# Side-chain swaps in a minibinder against CheW

The binder covers a largely hydrophobic surface of the chemotaxis protein CheW from a Clostridia bacterium. Helices bearing aromatic and valine side chains flank a floor of nonpolar strand residues, and charged groups line the rim.

Target sequence: MLKLIEVAKGGLFMVEYQFIVFSLNAEEFGLPVGTVREIVQPQKIVKLPQSSELIEGVISLRKEVIPVIDLKKRFYGITTENLETNRIIIVGLDGWLVGILVDDVSEVVSLQAKNIASLPPFVQQVVTGCGLQGIGKLKERIVILLDLAQAFSGAEKNLLQEVVN

Starting binder, 72 residues: MKEELRKIFDEIFEEVDKEEFLEKLGVTEEDFERFLSGDFDENTNPDAVLRMLLFLFKFNPDEFLEILKENQ

Here is the predicted structure of the unmutated complex.
Amino acid sequence: MLKLIEVAKGGLFMVEYQFIVFSLNAEEFGLPVGTVREIVQPQKIVKLPQSSELIEGVISLRKEVIPVIDLKKRFYGITTENLETNRIIIVGLDGWLVGILVDDVSEVVSLQAKNIASLPPFVQQVVTGCGLQGIGKLKERIVILLDLAQAFSGAEKNLLQEVVN
Amino acid sequence: MKEELRKIFDEIFEEVDKEEFLEKLGVTEEDFERFLSGDFDENTNPDAVLRMLLFLFKFNPDEFLEILKENQ
């Protein structure tokens, strides 16, 4: 998906980028459709001893163990406690899978590059490591665009891999 | 961007207690002042910056987007 944004900067006409829209704390966020493997219904997340605050736990999906993270805790400092209405978005990140616990998943939207606002470089450099890549503007809505491949430090990636091994 | 953001928060703090606001946002006063000054370095707390941005997009998205365009 990020490759499509770069291609649009290369002068392709009428290129649209598609994002799956989900909510955290009543705010709308977007993930590139190409990174999403599937969206699963709520299921029991198995907590792990001595897991970090980043990792909610793990789920088992078709014999794969997938770590689940709580972005609401990271972004807002809010602990997620009600899982019945939530969804888990399974995201592929450079050869590994992670589940994202979200409040709701609503739709797929298409945005042209002109509807995606970048942050000033001095701000962007600070928040890229949190996964924030840009802001999509629809008619009456703001969708915060994420690149989760950028959201994890090397240490956090190692921790996520250790949890599934 | 600094003067424009400070005006926004000055208006908010006329109606809302600053200490209570920052506590609910999960941002220390030091992190808040660093965000308003725009002096970002290796000591800047990225979570605080993110939380401030998320608040501003929710509070007044059109004004904040306009501020961002003027300061790119």

Initially, binder helix 4 lies along this surface, setting L50 and L54 against target F75, V49 and L53 against target V127, and F57 against target I135. Binder M1 and F40 cover target F122, while helix 5 reaches target L119, P120 and K137. All structures and binding outcomes here are computed, and none has been tested by experiment. Each candidate is made from the current lead, the best design so far, and compared with it.

## R51L and Q72Y

Introduced into the starting binder, R51L and Q72Y are a large setback for predicted binding. Binder R51, in helix 4, rests against target F75, while the terminal Q72 only grazes target P120 and P121. Both swaps replace polar side chains with more hydrophobic ones. The candidate cannot be placed reliably, so its contacts are unknown.

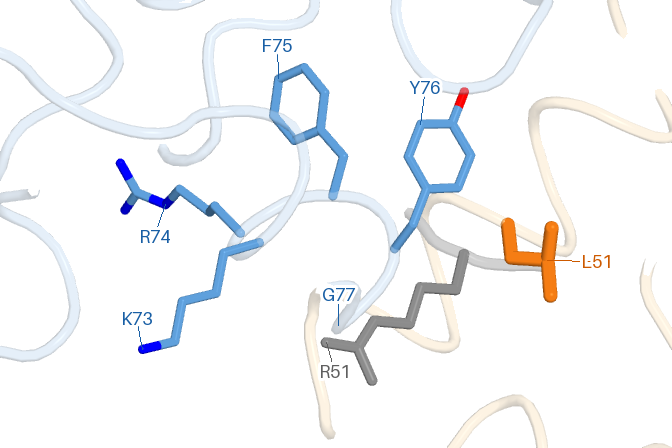
R51L overlaid on the lead's pose near target R74, F75 and Y76, with the old side chain gray, the new one orange and target residues blue. Only one of the repeated predictions is pictured each time, with dashes for its possible hydrogen bonds; the discussion ignores those that don't recur across predictions.

## R51Y and L68W

As a result of R51Y and L68W, predicted affinity falls sharply. Tyrosine removes the charge beside target F75, and tryptophan enlarges a helix 5 residue that already meets target L119 and P120. Crowding is plausible, but no dependable complex emerges to show it.

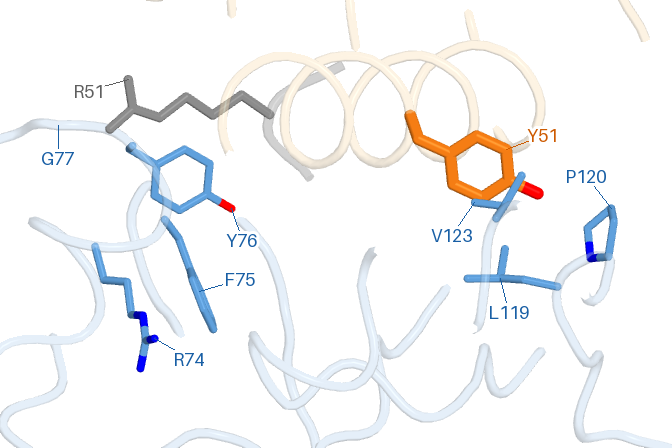
R51Y overlaid on the lead's pose, with target R74, F75 and Y76.

## R51W and Q72Y

Versus the current lead, the candidate with R51W and Q72Y is predicted to bind far worse. Its position on the target is unresolved. The results so far suggest that arginine offers something beside target F75 that hydrophobic bulk cannot, although each includes a second swap.

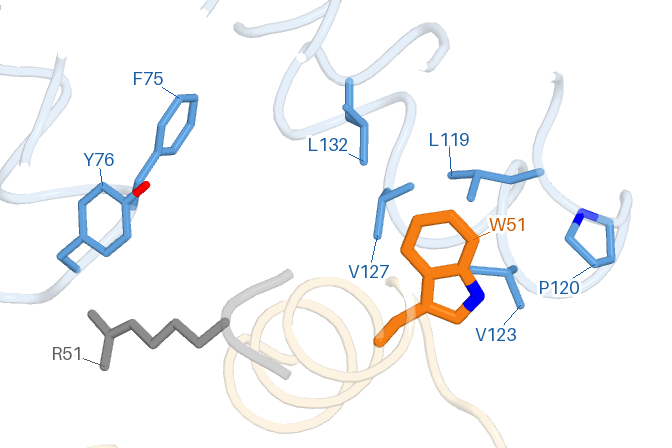
R51W overlaid on the lead's pose, with target F75, Y76 and L132.

## P46F, D47I, L65V and Q72M

Together, P46F, D47I, L65V and Q72M make the design bind far worse in the prediction. The original residues make only glancing contacts: P46 and D47 near target C130, L65 near target I135, and Q72 near target P120. With no reliable placement for the candidate, these contacts leave the loss unexplained.

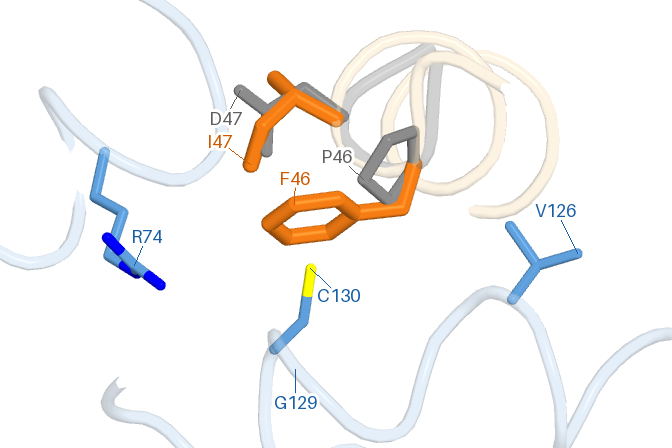
P46F and D47I with target R74, V126 and C130.

## L65D

Introduced alone, L65D is a setback for predicted binding. Binder L65, in helix 5, brushes target A117, I135, K137 and I142. The new arrangement is uncertain, but aspartate probably suits this mostly nonpolar patch poorly despite the nearby lysine, and it is also a weaker helix former.

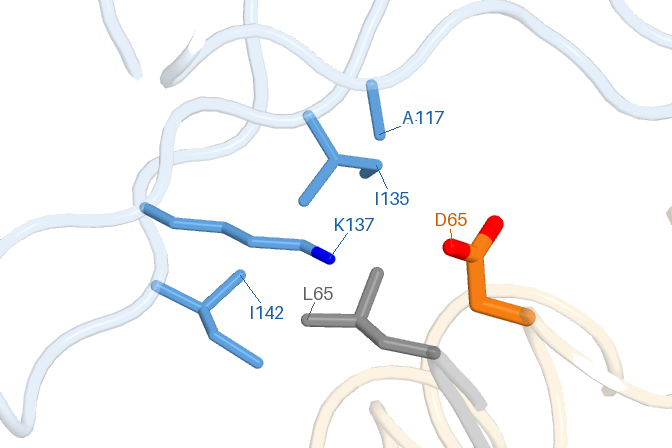
L65D with target A117, I135, K137 and I142.

## K69E

As a result of K69E, predicted affinity increases greatly. Binder K69, in helix 5, has no persistent partner on the target, whereas E69 forms a salt bridge with target K137, replacing the one from binder D62. Binder F57, L65 and Q72 gain packing against target I142, K137 and S118, respectively, although L50 and L54 lose some of theirs.

Reversing a positive charge near the target lysine probably seats helix 5 better. This candidate becomes the current lead, and K69E is carried forward.

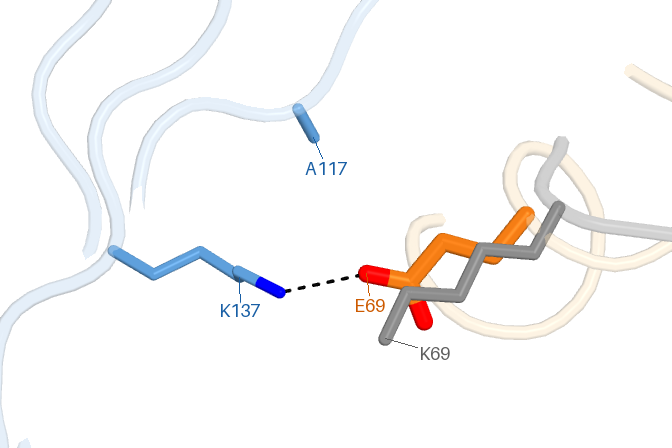
K69E with target A117 and K137.

## K18L, F40P, P46N and M52F

Versus the current lead, the candidate with K18L, F40P, P46N and M52F is expected to bind far worse. Binder K18 and M52 have no lasting target contact and P46 is peripheral, but the loop residue F40 covers target F122, V123 and V126. Losing that ring is a plausible cause, though the candidate has no trustworthy pose and the other swaps may contribute.

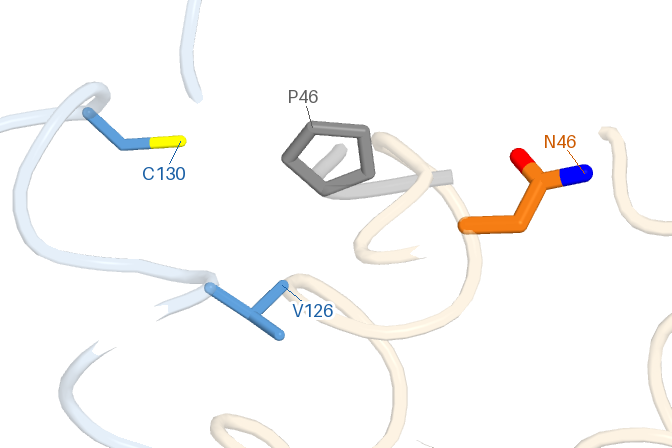
P46N overlaid on the lead's pose, with target V126 and C130.

## K58G and Q72N

The swaps K58G and Q72N make the design a much weaker predicted binder. In the lead, K58 lies against target E27 and hydrogen-bonds to the backbone of target N25, while Q72 bonds to the backbone of target S118. Glycine has no side chain and asparagine has less reach, so both attachments may suffer. The new geometry is too uncertain to confirm this.

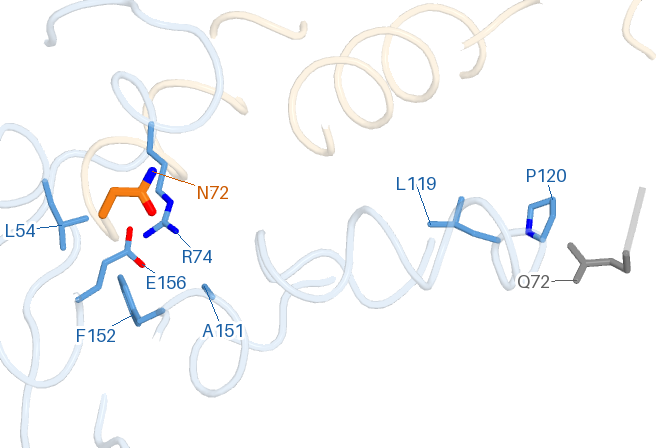
Q72N overlaid on the lead's pose, with target residues including L119 and P120.

## M1W and D47E

Introduced into this binder, M1W and D47E improve predicted binding. Binder M1 meets target F122, and the broader tryptophan extends to V123 as well. E47, like the aspartate before it, only skims target C130. Elsewhere, binder L50 regains target L132 and Q72 loses its packing against target S118.

Fuller coverage of the hydrophobic helix is a reasonable explanation, but neither swap is isolated. Both pass into the current lead.

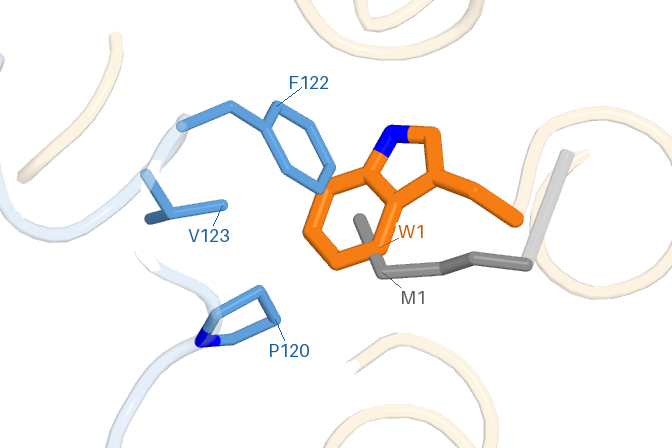
M1W with target P120, F122 and V123.

## L50M, F57K, L68F and Q72E

As a result of L50M, F57K, L68F and Q72E, computed affinity drops steeply. Binder M50 keeps the leucine's partners. K57 forms a salt bridge with target E27 but leaves I135, F68 shifts from target P120 toward A117 and I135, and E72 loses the hydrogen bond to target S118. The new salt bridge evidently cannot offset the other changes, perhaps partly because it brings a charge onto the nonpolar floor.

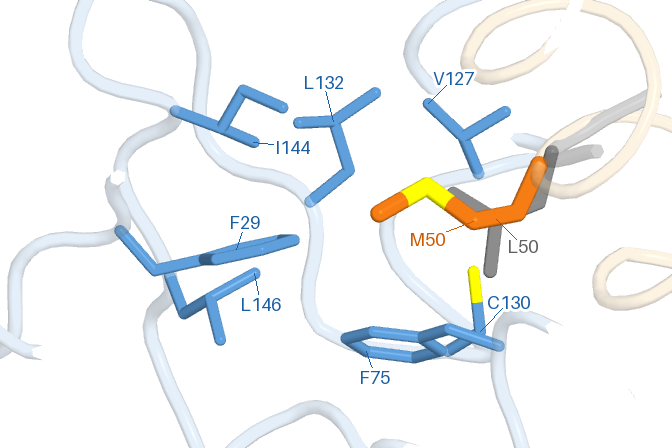
L50M with target F75, C130 and L132.

## G38V, F40L, L50W and N71L

Versus the current lead, the candidate with G38V, F40L, L50W and N71L is predicted to bind much worse. Binder G38 and N71 lie at the fringe of target F122, F40 covers it, and L50 fits among target F75, C130 and L132. Tryptophan may overfill that pocket while leucine at 40 covers less surface, but no credible pose is available to test either idea.

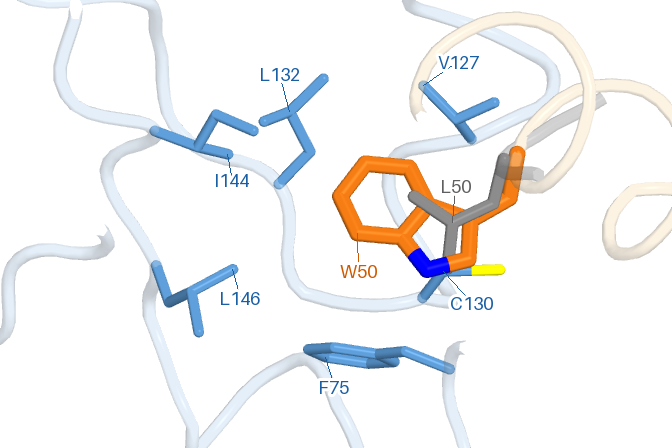
L50W with target F75, V127, C130 and L132.

## F57L

F57L leaves the design's predicted binding about the same. Leucine keeps the phenylalanine's contacts with target I135 and I142, suggesting that this helix 4 position needs no aromatic ring. Binder E47 gains a salt bridge with target R74 and R51 a hydrogen bond to the backbone of target K73, while K58 loses its bond to target N25. The current lead stays unchanged.

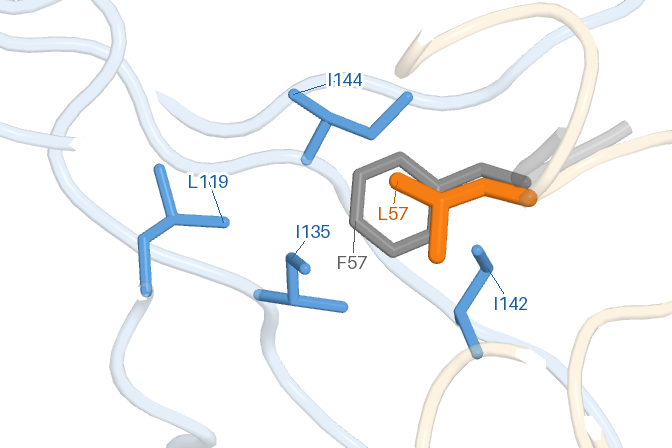
F57L with target L119, I135, I142 and I144.

## K2E, L50V, F57L and F64M

Introduced together, K2E, L50V, F57L and F64M are an improvement for predicted binding. Binder V50 keeps target F75 and C130 and exchanges L132 for V127, while L57 retains target I135 and I142. Positions 2 and 64 have no sustained target contact before or after. Binder R51 now hydrogen-bonds to the backbone of target K73 and R74, and E47 leans on R74, although binder L53 and L54 give up some packing.

The smaller side chains may let helix 4 settle toward this polar rim. F57L alone is neutral, so the gain presumably involves the other swaps. All four are carried into the current lead.

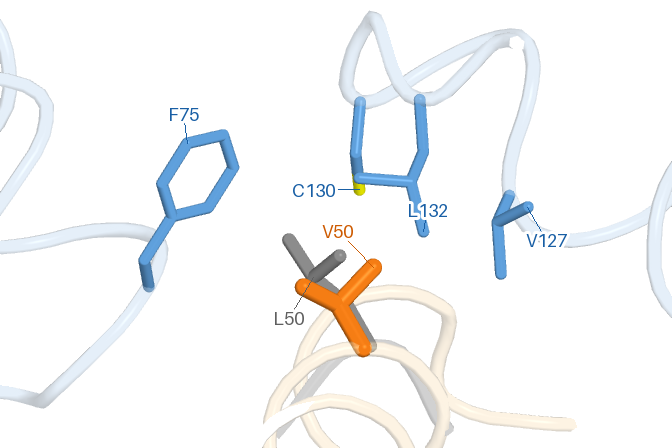
L50V with target F75, V127, C130 and L132.

## V49I and L53I

With V49I and L53I, predicted affinity holds roughly steady. Binder I49 meets target V126 and V127 as valine does, and position 53 trades target L119 for L132. This face of helix 4 appears to tolerate modest changes in aliphatic shape. Neither swap is retained.

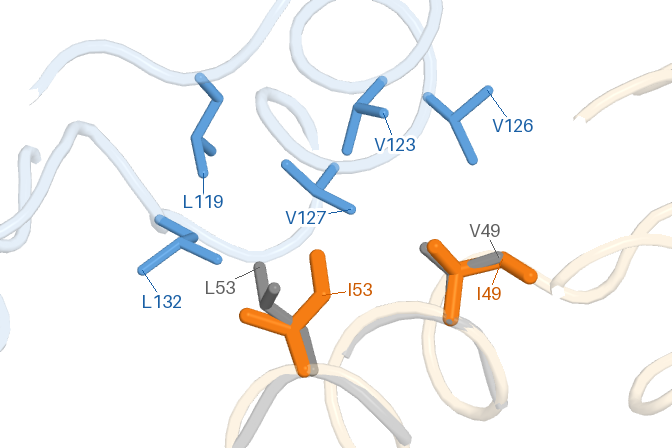
V49I and L53I with target L119, V126, V127 and L132.

## T44N, E47Q, N71Y and Q72G

Versus the current lead, the candidate with T44N, E47Q, N71Y and Q72G is modelled as binding far worse. Binder N44 still meets target V126, and Y71 gains packing against target P120 and F122. However, Q47 loosens from target R74, G72 loses the bond to target S118, and binder R51 loses its bonds to the target backbone. These polar attachments may be worth more than the added aromatic contact.

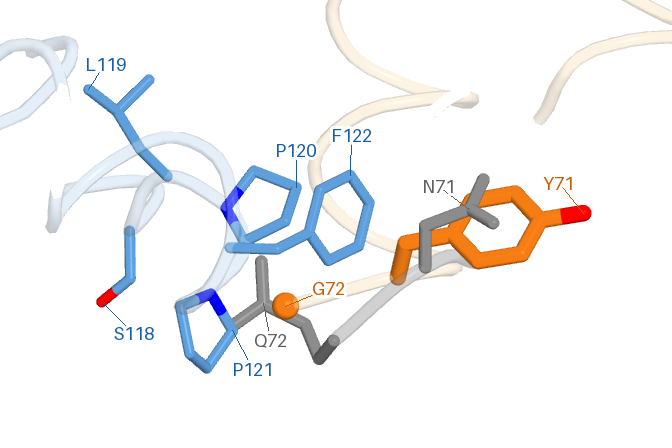
Q72G and N71Y with target S118, P120 and F122.

## E47L, R51M, L53S and K58L

The combination of E47L, R51M, L53S and K58L makes the design a far poorer predicted binder. It strips the charges from helix 4 residues that engage target K73, R74 and E27, and puts a small polar serine where leucine meets target L119. This seems to mismatch both rim and floor, though the resulting complex cannot be modelled with confidence.

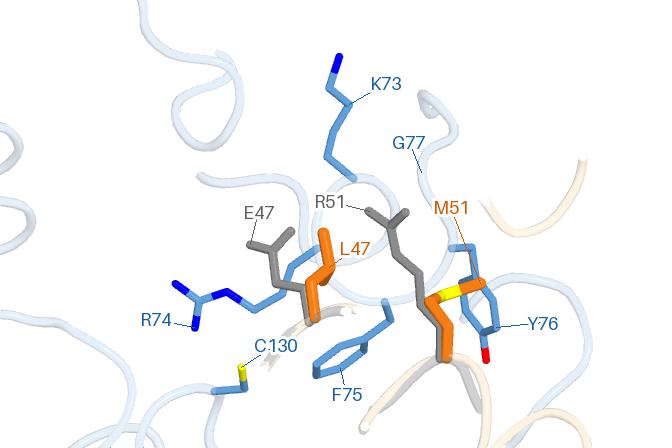
E47L and R51M overlaid on the lead's pose, with target K73, R74 and F75.

## W1L and E47D

Introduced into this binder, W1L and E47D are a large setback for predicted binding. Binder L1 keeps target F122 but loses V123, and L68 loses target L119. D47 stays against target R74 and even forms a salt bridge, while binder F35 and V49 pick up target V123. Losing the broad tryptophan ring may matter, but these mixed changes do not explain the size of the drop.

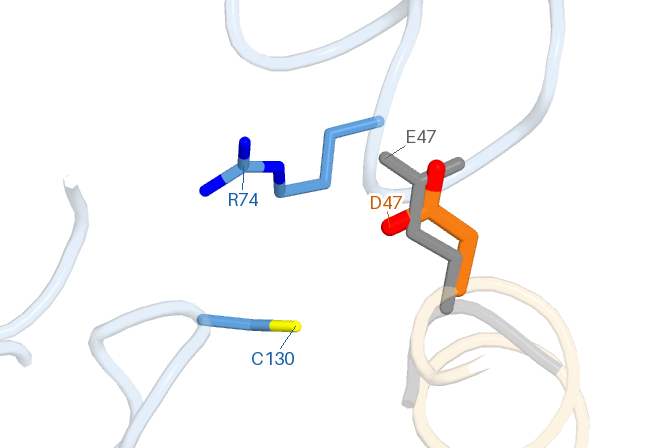
E47D with target R74 and C130.

## The final design and what CheW asks of a binder

The best design is the candidate that adds K2E, L50V, F57L and F64M to the earlier K69E, M1W and D47E. It is predicted to bind far better than the start, with a confidently modelled interface.

Final binder: WEEELRKIFDEIFEEVDKEEFLEKLGVTEEDFERFLSGDFDENTNPEAVVRMLLFLLKFNPDEMLEILEENQ

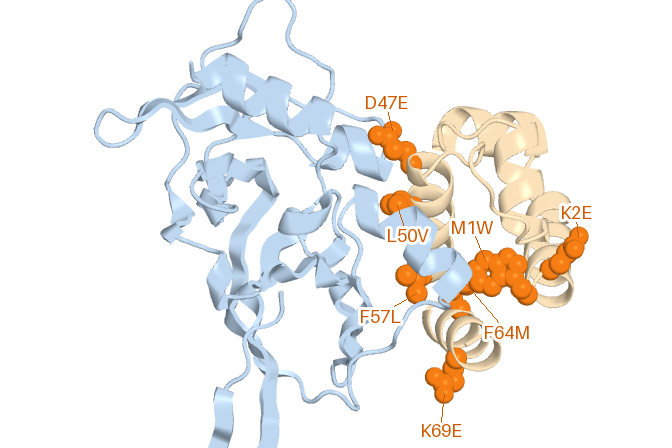
The final complex, with the target pale blue, the binder pale orange and side chains that differ from the start as orange spheres.

The predictions favor a helix with moderately sized nonpolar side chains at binder positions 49, 50, 53, 54 and 57, covering the target from F75 and V127 to I135 and I142. Leucine serves about as well as phenylalanine at 57. Aromatic residues at binder positions 1 and 40 appear to suit target F122 and V123, and leucines at 65 and 68 extend the packing to target I135, L119 and P120.

At the rim, the predictions favor specific polar partners. The clearest is binder E69 opposite target K137, the only gain traced to a single swap. With less direct support, they favor binder E47 and R51 beside target K73 and R74, binder K58 beside target E27, and binder Q72 at the backbone of target S118.

They disfavor aspartate at binder position 65. Judging from combined swaps, they also disfavor hydrophobic replacements of the rim residues, polar or charged side chains at 53 and 57, and bulky aromatics at 50 and 68.